The target is a Nudix hydrolase domain-containing protein from Bacillota, possibly just one domain of it: MKYIMMNMVRILNGSQVVVLDKKKKWGWEGLTFPGGKVEPNESFVDAAIREVKEETNLDINKLVLNGVIQWVDLTRDETQVGLLYTTKNVNGKLVEENREGKLFWCDYNEFIDMDGKSDSMADILTIFNGENTEIVKYYENDKEVKKTILSRNEG

Our starting binder is an antibody Fv: VH: QVQLVQSGAEVKKPGASVKVSCKGSGYTFTDYPIHWVRQAPGQRLEWIGEINPESGFPYYNQKFKGRVTLTVDISASTAYMELSSLRSEDTAVYYCARMELLRGSEPGFDVWGQGTLVTVSS VL: DVVMTQSPLSLPVTPGEPASISCRSSQSLLYFFFSGSLNWYLQKPGQSPQLLIYGISNRASGVPDRFSGSGSGTDFTLKISRVEAEDVGVYYCMQSTPKVDTFGQGTKVEIK

Predicted complex (target, then binder):
């Protein structure tokens, strides 16, 4: 079993959130939040701050962990673990594009109602909104076959 | 027929710059990223960078950042790679390649230019 | 940076024999929903590279079924079930991540 540690950061500035419109080439095509892989010898928080700087040119701090999502690949015997952070402490000017796609500030309530979010983003938003603390999605031959959810009031 | 046709061979002195063109035909130029790859004599292929032809947004291999500039001319369906401050180690064949999402999701360089030999010698 | 290491670097074969080329990455290339951007290219003598295998195991258009790719994580393999004279050239694996695209050293396949 191989684990790949990943992060995602909901970056808030007032009523606005940073949105990445991700290209098909990199997987998870569609509207999502910035994030990436944790590198060796990095803390989870440091990895999230580094990924945001690399992807958006924004400097962030005071990250709050909202919860965890897992994508379990039963065919390849691998698991991706997504650590989901929120910050309201952001400085700098957002770049409009990176290798992964287009970036923009979006009103958060408008973002919630938009179509075209990436796969799993609906589940991820239930962790960011405080409804759930953990979600595990199981895949076989690239198809979701099972999902388990840990609500905030369950253990 | 989908083709990428590159400009001709160049001979340069150390410290000069070179600009290689890559003209696409037989397809919608702005739908496919253009990548640049070089090959020094007897060496492996080395990725230089890519450019989004719709937006003009370039992304560079950090090894070349500061010396390479990628641009496009959409009206001419042509991508350009300019490499400055040339050194003898930059002697190589320079290729452009089109990136396609095969089966809708898998990237691959499905069409390559014929290559442009750049020779840097004193 | 991701380092791609091929083995062997030189592979003389007799026509009709199988051939196998190994490619190892210094980091895992597999991402969920994206089988790892691990491709194989063939550069025949005097030619530009051509796409052979994409997404680890998918043959590019026009590539004979004697070519197959496999692997996961850090270890990948290209197999030719029965080598033909037209298969000579240098075989490169290539990875793509959001940070950089990286080629292996190449494996020169020759008829002996």
């Amino acid at each position: 079993m191989k684990y790949i540690m990943m992060n995602m950061v909901r970056i808030l500035n007032g009523s606005q959130v940073v949105v990445l419109d991700k290209k098909k080439k990199w997987g998870w095509e569609g509207l999502t939040f910035p994030g990436g892989k944790v590198e060796p010898n990095e803390s989870f928080v440091d990895a999230a701050i580094r990924e945001v700087k690399e992807e958006t040119n924004l400097d962030i701090n005071k990250l709050v962990l909202n919860g965890v999502i897992q994508w379990v690949d039963l065919t390849r015997d691998e698991t991706q673990v997504g650590l989901l952070y929120t910050t309201k402490n952001v400085n700098g000017k957002l770049v409009e594009e990176n290798r992964e796609g287009k970036l923009f500030w979006c009103d958060y309530n408008e973002f919630i109602d938009m179509d075209g979010k990436s796969d799993s983003m609906a589940d991820i938003l239930t962790i960011f909104n405080g409804e759930n603390t953990e979600i595990v999605k199981y895949y076989e031959n690239d198809k979701e076959v099972k999902k388990t959810i840990l609500s905030r009031n369950e253990g | 027929q989908v083709q990428l046709v590159q400009s001709g061979a160049e001979v340069k002195k150390p410290g000069a710059s070179v600009k290689v063109s890559c003209k696409g035909s037989g397809y919608t130029f702005t739908d496919y990223p253009i990548h640049w790859v070089r090959q020094a004599p007897g060496q492996r292929l080395e990725w230089i960078g890519e450019i989004n032809p719709e937006s003009g947004f370039p992304y560079y291999n950090q090894k070349f950042k500061g010396r390479v500039t990628l641009t496009v001319d959409i009206s001419a369906s042509t991508a350009y790679m300019e490499l400055s401050s040339l050194r003898s180690e930059d002697t190589a064949v320079y290729y452009c390649a089109r990136m396609e999402l095969l089966r809708g999701s898998e990237p691959g360089f499905d069409v390559w230019g014929q290559g442009t030999l750049v020779t840097v010698s004193s | 940076d991701v380092v791609m290491t091929q083995s062997p670097l030189s592979l003389p074969v007799t026509p009709g024999e199988p051939a196998s080329i190994s490619c190892r990455s210094s980091q895992s290339l597999l991402y969920f929903f994206f089988s790892g951007s691990l491709n194989w290219y063939l550069q025949k003598p005097g030619q530009s590279p051509q796409l052979l295998i994409y997404g680890i195991s998918n043959r590019a258009s026009g590539v004979p079924d004697r070519f197959s790719g496999s692997g996961s994580g850090t270890d990948f393999t290209l197999k030719i079930s029965r080598v033909e004279a037209e298969d000579v050239g240098v075989y490169y694996c290539m990875q793509s991540t959001p940070k950089v695209d990286t080629f292996g050293q190449g494996t020169k396949v020759e008829i002996k």

Let's look at the site. Heavy CDR-H2 and light CDR-L3 gather around a target loop running from Glu97 to Glu100. CDR-H3 meets another loop, at target Lys24 and Lys25, while CDR-L1 reaches a patch that includes target Trp28, Trp71 and Tyr139.

Numbering is sequential along each chain. I always call binder residues heavy or light, so the others belong to the target. Nothing here comes from an assay: every structure and every effect on binding is a model's prediction.

## Candidate 1: light F33R/D101I

Carrying light F33R/D101I, the binder is predicted to attach far less firmly than the start. Light Phe33 normally rests against Trp28, Trp71 and Tyr139, and light Asp101 forms a salt bridge with Arg99. The variant has no reliable pose. Putting charge among aromatic rings and removing it beside an arginine could both be costly.

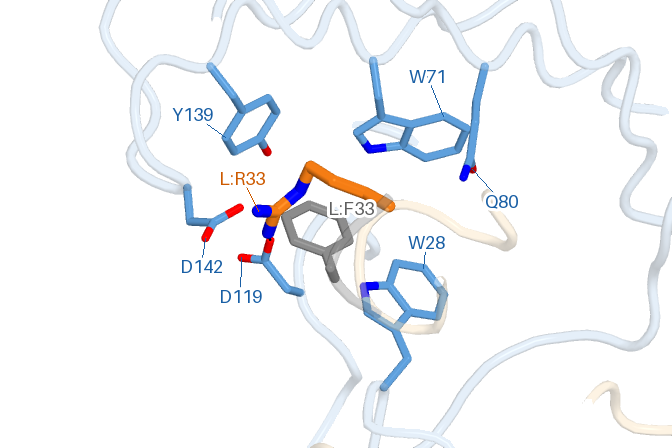
Light F33R near target Trp28, Trp71 and Tyr139, with the old side chain gray, the new one orange and target residues blue. In every panel, a dashed line is a polar contact in that particular model; a bond that most other predictions lack is treated as absent in the text.

## Candidate 2: light D101W

For light D101W, the prediction is strongly unfavorable, and again the binder cannot be placed with confidence. This time we have a single change. Tryptophan is bulky and uncharged, so the likely cost is the salt bridge to target Arg99, perhaps with some crowding.

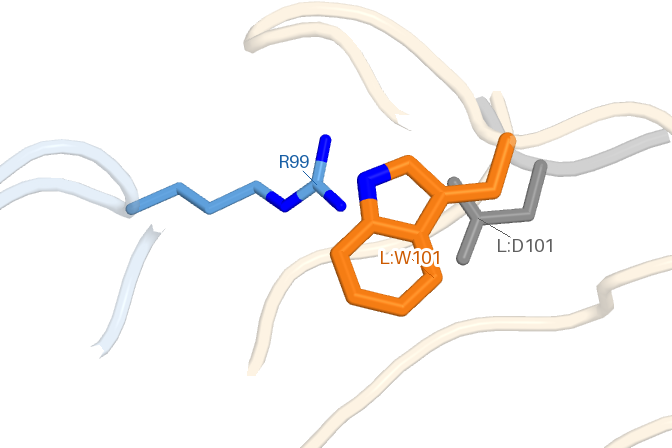
Light D101W beside target Arg99.

## Candidate 3: light F34Y/S96Q

The light F34Y/S96Q changes are about neutral for predicted binding. Light Phe34 only grazes Lys25, and tyrosine adds just a brush with Gly27. Light Ser96 skims Lys25, Trp26 and Arg99, while glutamine skims Trp26 alone. Marginal contacts stay marginal, and the start remains the running best.

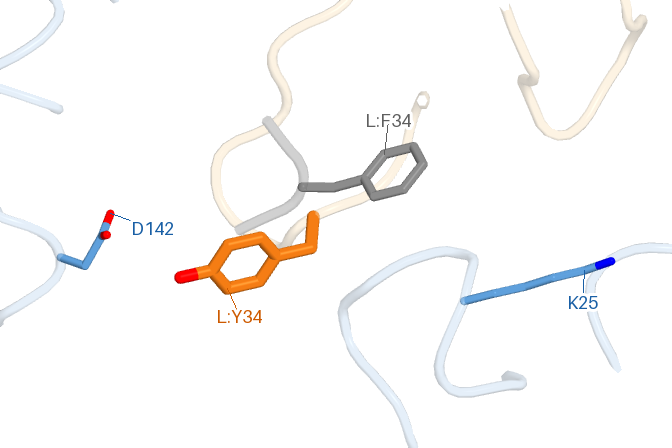
Light F34Y with target Lys25 and Asp142.

## Candidate 4: light T97D/D101I

With light T97D/D101I, we expect a much looser hold. Both original residues engage Arg99, light Thr97 through a backbone hydrogen bond and light Asp101 through its charge. There is no dependable new pose, but every candidate so far that replaces light Asp101 fares badly, which points to that salt bridge.

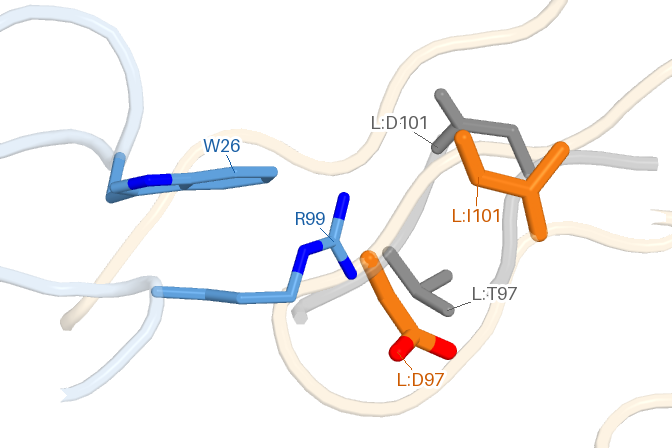
Light T97D/D101I with target Trp26 and Arg99.

## Candidate 5: heavy E50R/F57L

Heavy E50R/F57L is computed to be highly unfavorable. Heavy Glu50 also forms a salt bridge with Arg99, and heavy Phe57 lies against Glu97 and Asn98. Reversing the charge would set arginine against arginine, a plausible source of repulsion, although we have no trustworthy pose and cannot separate the two changes.

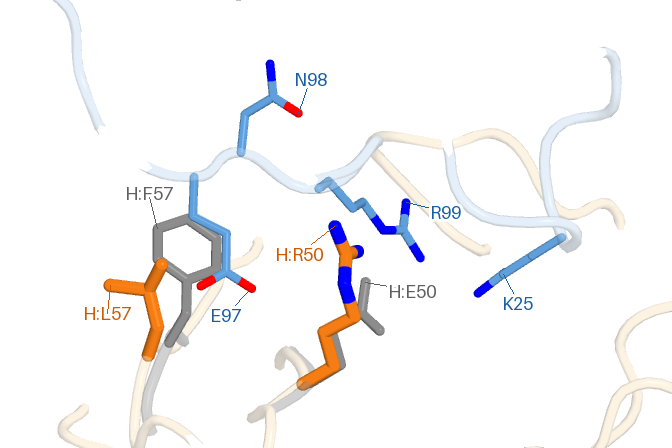
Heavy E50R/F57L laid onto the earlier design's pose, near target Glu97, Asn98 and Arg99.

## Candidate 6: heavy Y59L

The heavy Y59L change badly hurts predicted binding. Heavy Tyr59 leans on Arg99, and with leucine the model finds no convincing placement. An aromatic ring offers arginine a broad, flat surface, which a branched aliphatic side chain probably cannot replace.

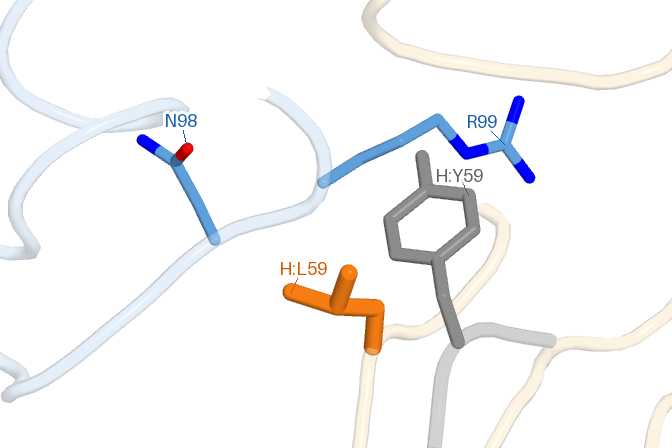
Heavy Y59L beside target Asn98 and Arg99.

## Candidate 7: heavy N52L/light S28G

Given heavy N52L/light S28G, the modelled binder holds on far less firmly. Heavy Asn52 normally hydrogen-bonds to Glu97, and light Ser28 has a backbone hydrogen bond with Lys37. Leucine's side chain cannot hydrogen-bond, and glycine may loosen its loop. Without a reliable pose, either explanation stays open.

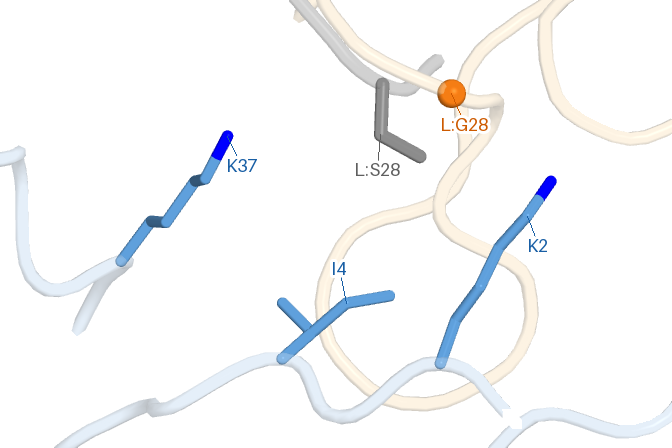
Light S28G with target Lys2, Ile4 and Lys37.

## Candidate 8: heavy P33E/light Y31R

For heavy P33E/light Y31R, the prediction is favorable. Heavy Pro33 has no steady partner, whereas glutamate forms a salt bridge with Lys23. Light Tyr31 lies against Lys37, whereas arginine settles on Trp26.

Elsewhere, heavy Glu54 pairs with Lys102, heavy Arg103 meets Glu29 and light Ser72 meets Arg76, while heavy Leu101 leaves Lys25. An acid plausibly suits the lysine-rich loop, though either change could drive the gain. Both go forward in the new running best.

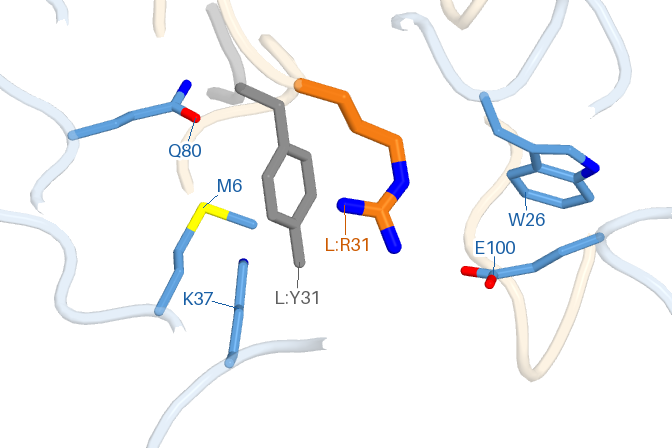
Light Y31R with target Trp26, Lys37 and Glu100.

## Candidate 9: heavy M99D/light S35G

The heavy M99D/light S35G pair helps predicted binding. Heavy Met99 simply rests against Lys25, and aspartate turns that into a salt bridge. Light Ser35 hardly reaches Asp142, but glycine makes a backbone-to-backbone hydrogen bond with Trp26.

Light Phe32 gains a similar bond with Trp28, and heavy Glu106 pairs with Lys24. Glycine's flexibility may let CDR-L1 lie along the target's backbone. We cannot divide the credit, and both changes join the running best.

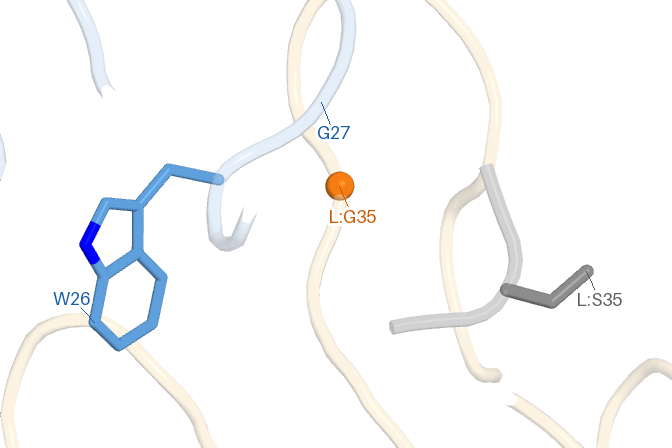
Light S35G near target Trp26 and Gly27, with the old binder laid onto the new pose.

## Candidate 10: heavy F57L/E106W

Carrying heavy F57L/E106W, the binder is expected to attach far less firmly. Heavy Leu57 keeps Glu97 but loses Asn98. Heavy Trp106 lies against Lys24 and Lys25, giving up the salt bridge to Lys24. Light Phe32 also loses its backbone pairing with Trp28, so the damage may extend beyond the changed positions.

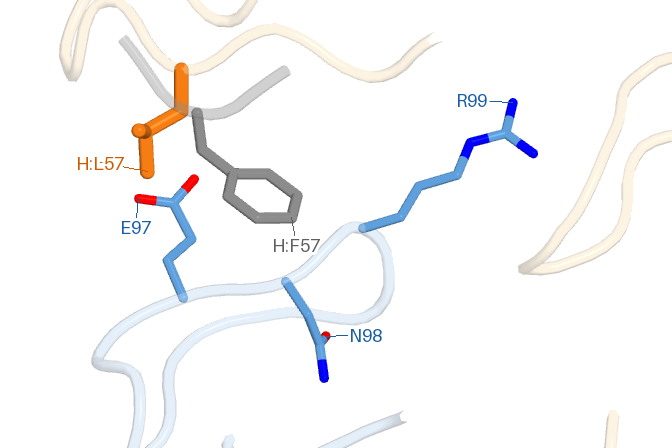
Heavy F57L beside target Glu97, Asn98 and Arg99.

## Candidate 11: light F34E

Light F34E comes out favorable in the model. In the running best, light Phe34 now contacts Met6, Gly35 and Gln80, with a backbone hydrogen bond to the last. Glutamate instead lies against Met6 and Lys37, while light Leu30 gains Asp73, Arg76 and Glu78.

Nearby Lys37 may welcome the acid. Yet it also sits near Glu55, a like charge, and CDR-H3 loses contacts, including the heavy Glu106 salt bridge, so the contacts explain this only partly. This candidate becomes the running best.

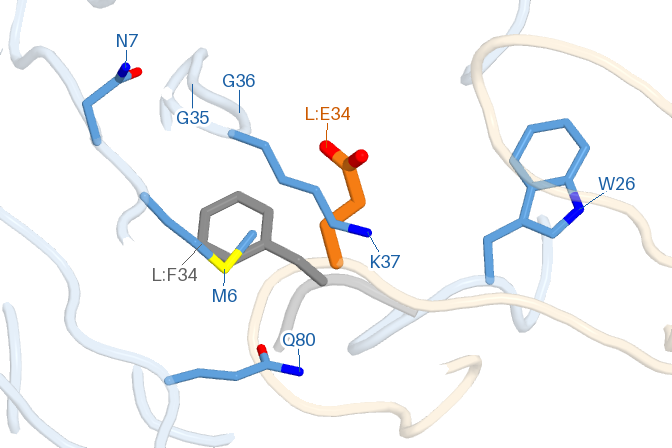
Light F34E with target Met6, Gly35, Lys37 and Gln80.

## Candidate 12: heavy E106Y/light F32N

The heavy E106Y/light F32N pair hurts computed binding. Heavy position 106 touches Lys25 either way. Light Phe32, however, has backbone bonds to Trp28 and nestles among Trp71, Asp73, Gln80 and Tyr139, while asparagine merely brushes Trp28 and Asp142. Losing that ring looks the likelier cause.

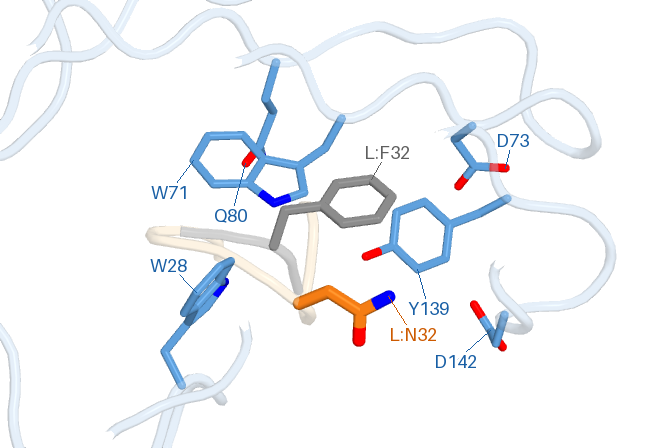
Light F32N among target Trp28, Trp71, Asp73, Gln80 and Tyr139.

## Candidate 13: light G36V

With light G36V, the predicted grip is weaker. Light Gly36 only grazes Lys25 and Trp26, and valine finds no steady partner. Further along the loop, light Ser28 loses its hydrogen bond to Glu78, and light Leu30 leaves Asp73 and Arg76. The branched side chain may reshape CDR-L1, at a cost that a new salt bridge between heavy Arg103 and Glu29 apparently cannot repay.

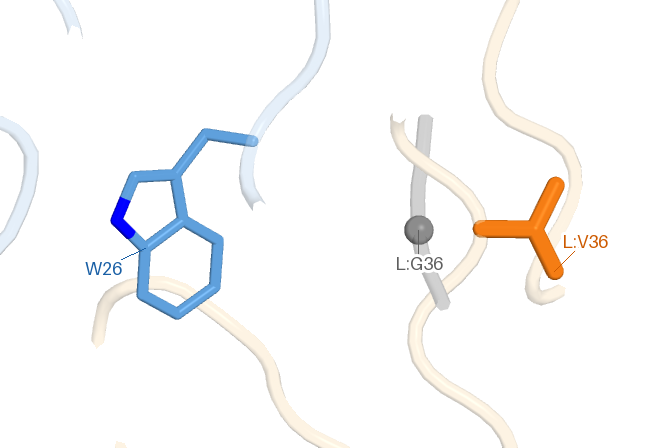
Light G36V near target Trp26.

## Candidate 14: heavy F57D/light P98E

For heavy F57D/light P98E, the forecast is strongly unfavorable. Heavy Asp57 trades packing against Glu97 and Asn98 for a negative charge beside Glu97. Light Pro98 rests on Trp26 and Glu100; glutamate loses Trp26 and brings its charge close to Glu51, Glu55 and Glu100. Repulsion is a reasonable inference at both positions.

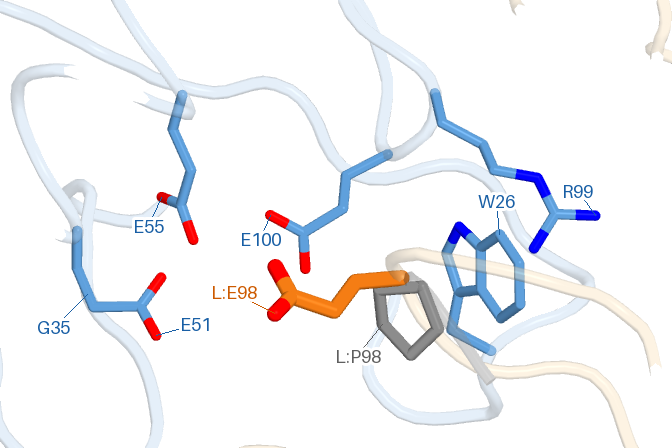
Light P98E with target Trp26, Glu51, Glu55 and Glu100.

## Candidate 15: heavy Y59Q/light F32Q

The heavy Y59Q/light F32Q changes greatly hurt modelled binding. Heavy Gln59 still touches Arg99, though without a ring. Light Gln32 stays with Trp28 but loses Trp71, Asp73, Gln80 and Tyr139, and light Leu30 shifts toward Ile4 and Met6. As with the earlier replacements at these positions, the missing aromatic surfaces may be responsible.

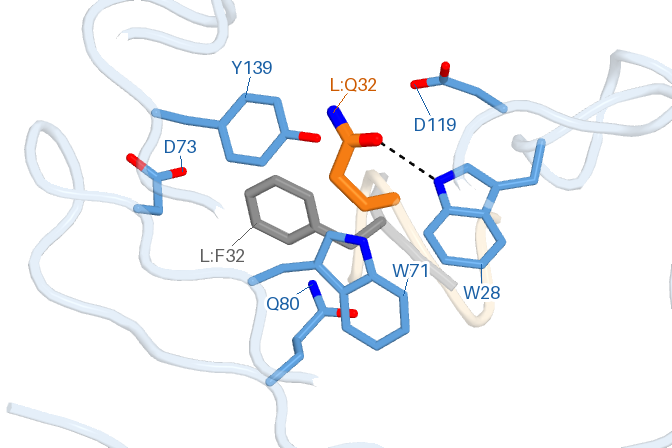
Light F32Q among target Trp28, Trp71, Asp73, Gln80 and Tyr139.

## The overall best and what the target asks for

Our overall best is candidate 11, which carries heavy P33E/M99D and light Y31R/F34E/S35G and is predicted to bind far better than the start: VH: QVQLVQSGAEVKKPGASVKVSCKGSGYTFTDYEIHWVRQAPGQRLEWIGEINPESGFPYYNQKFKGRVTLTVDISASTAYMELSSLRSEDTAVYYCARDELLRGSEPGFDVWGQGTLVTVSS VL: DVVMTQSPLSLPVTPGEPASISCRSSQSLLRFFEGGSLNWYLQKPGQSPQLLIYGISNRASGVPDRFSGSGSGTDFTLKISRVEAEDVGVYYCMQSTPKVDTFGQGTKVEIK

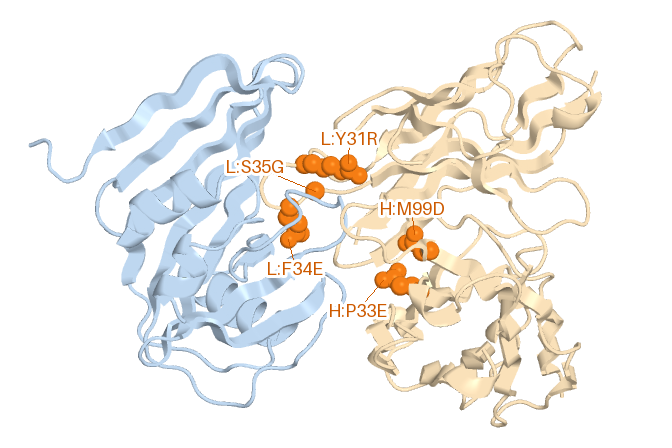
The whole final complex, with the target pale blue, the binder pale orange and side chains that differ from the start as orange spheres.

So what do the predictions favor? First, surround target Arg99 with acids at heavy 50 and light 101 and an aromatic ring at heavy 59. Single changes support light 101 and heavy 59 most directly. Beside Glu97, paired changes suggest keeping a ring at heavy 57 and a hydrogen-bonding side chain at heavy 52.

Second, offer acids to the target's lysine loop. Heavy Glu33 and heavy Asp99 each arrive with another change, and both pair with Lys24 in the final model.

Third, fit CDR-L1 closely to the target. The predictions favor phenylalanines at light 32 and 33 against the surface around Trp71, and glycines at light 35 and 36, with light Arg31 lying along Trp26. At light 34, glutamate is preferred to phenylalanine in this setting.

Finally, the predictions argue against stripping those rings, removing or reversing the charges facing Arg99, and placing acids at heavy 57 or light 98, where the target already presents acids of its own.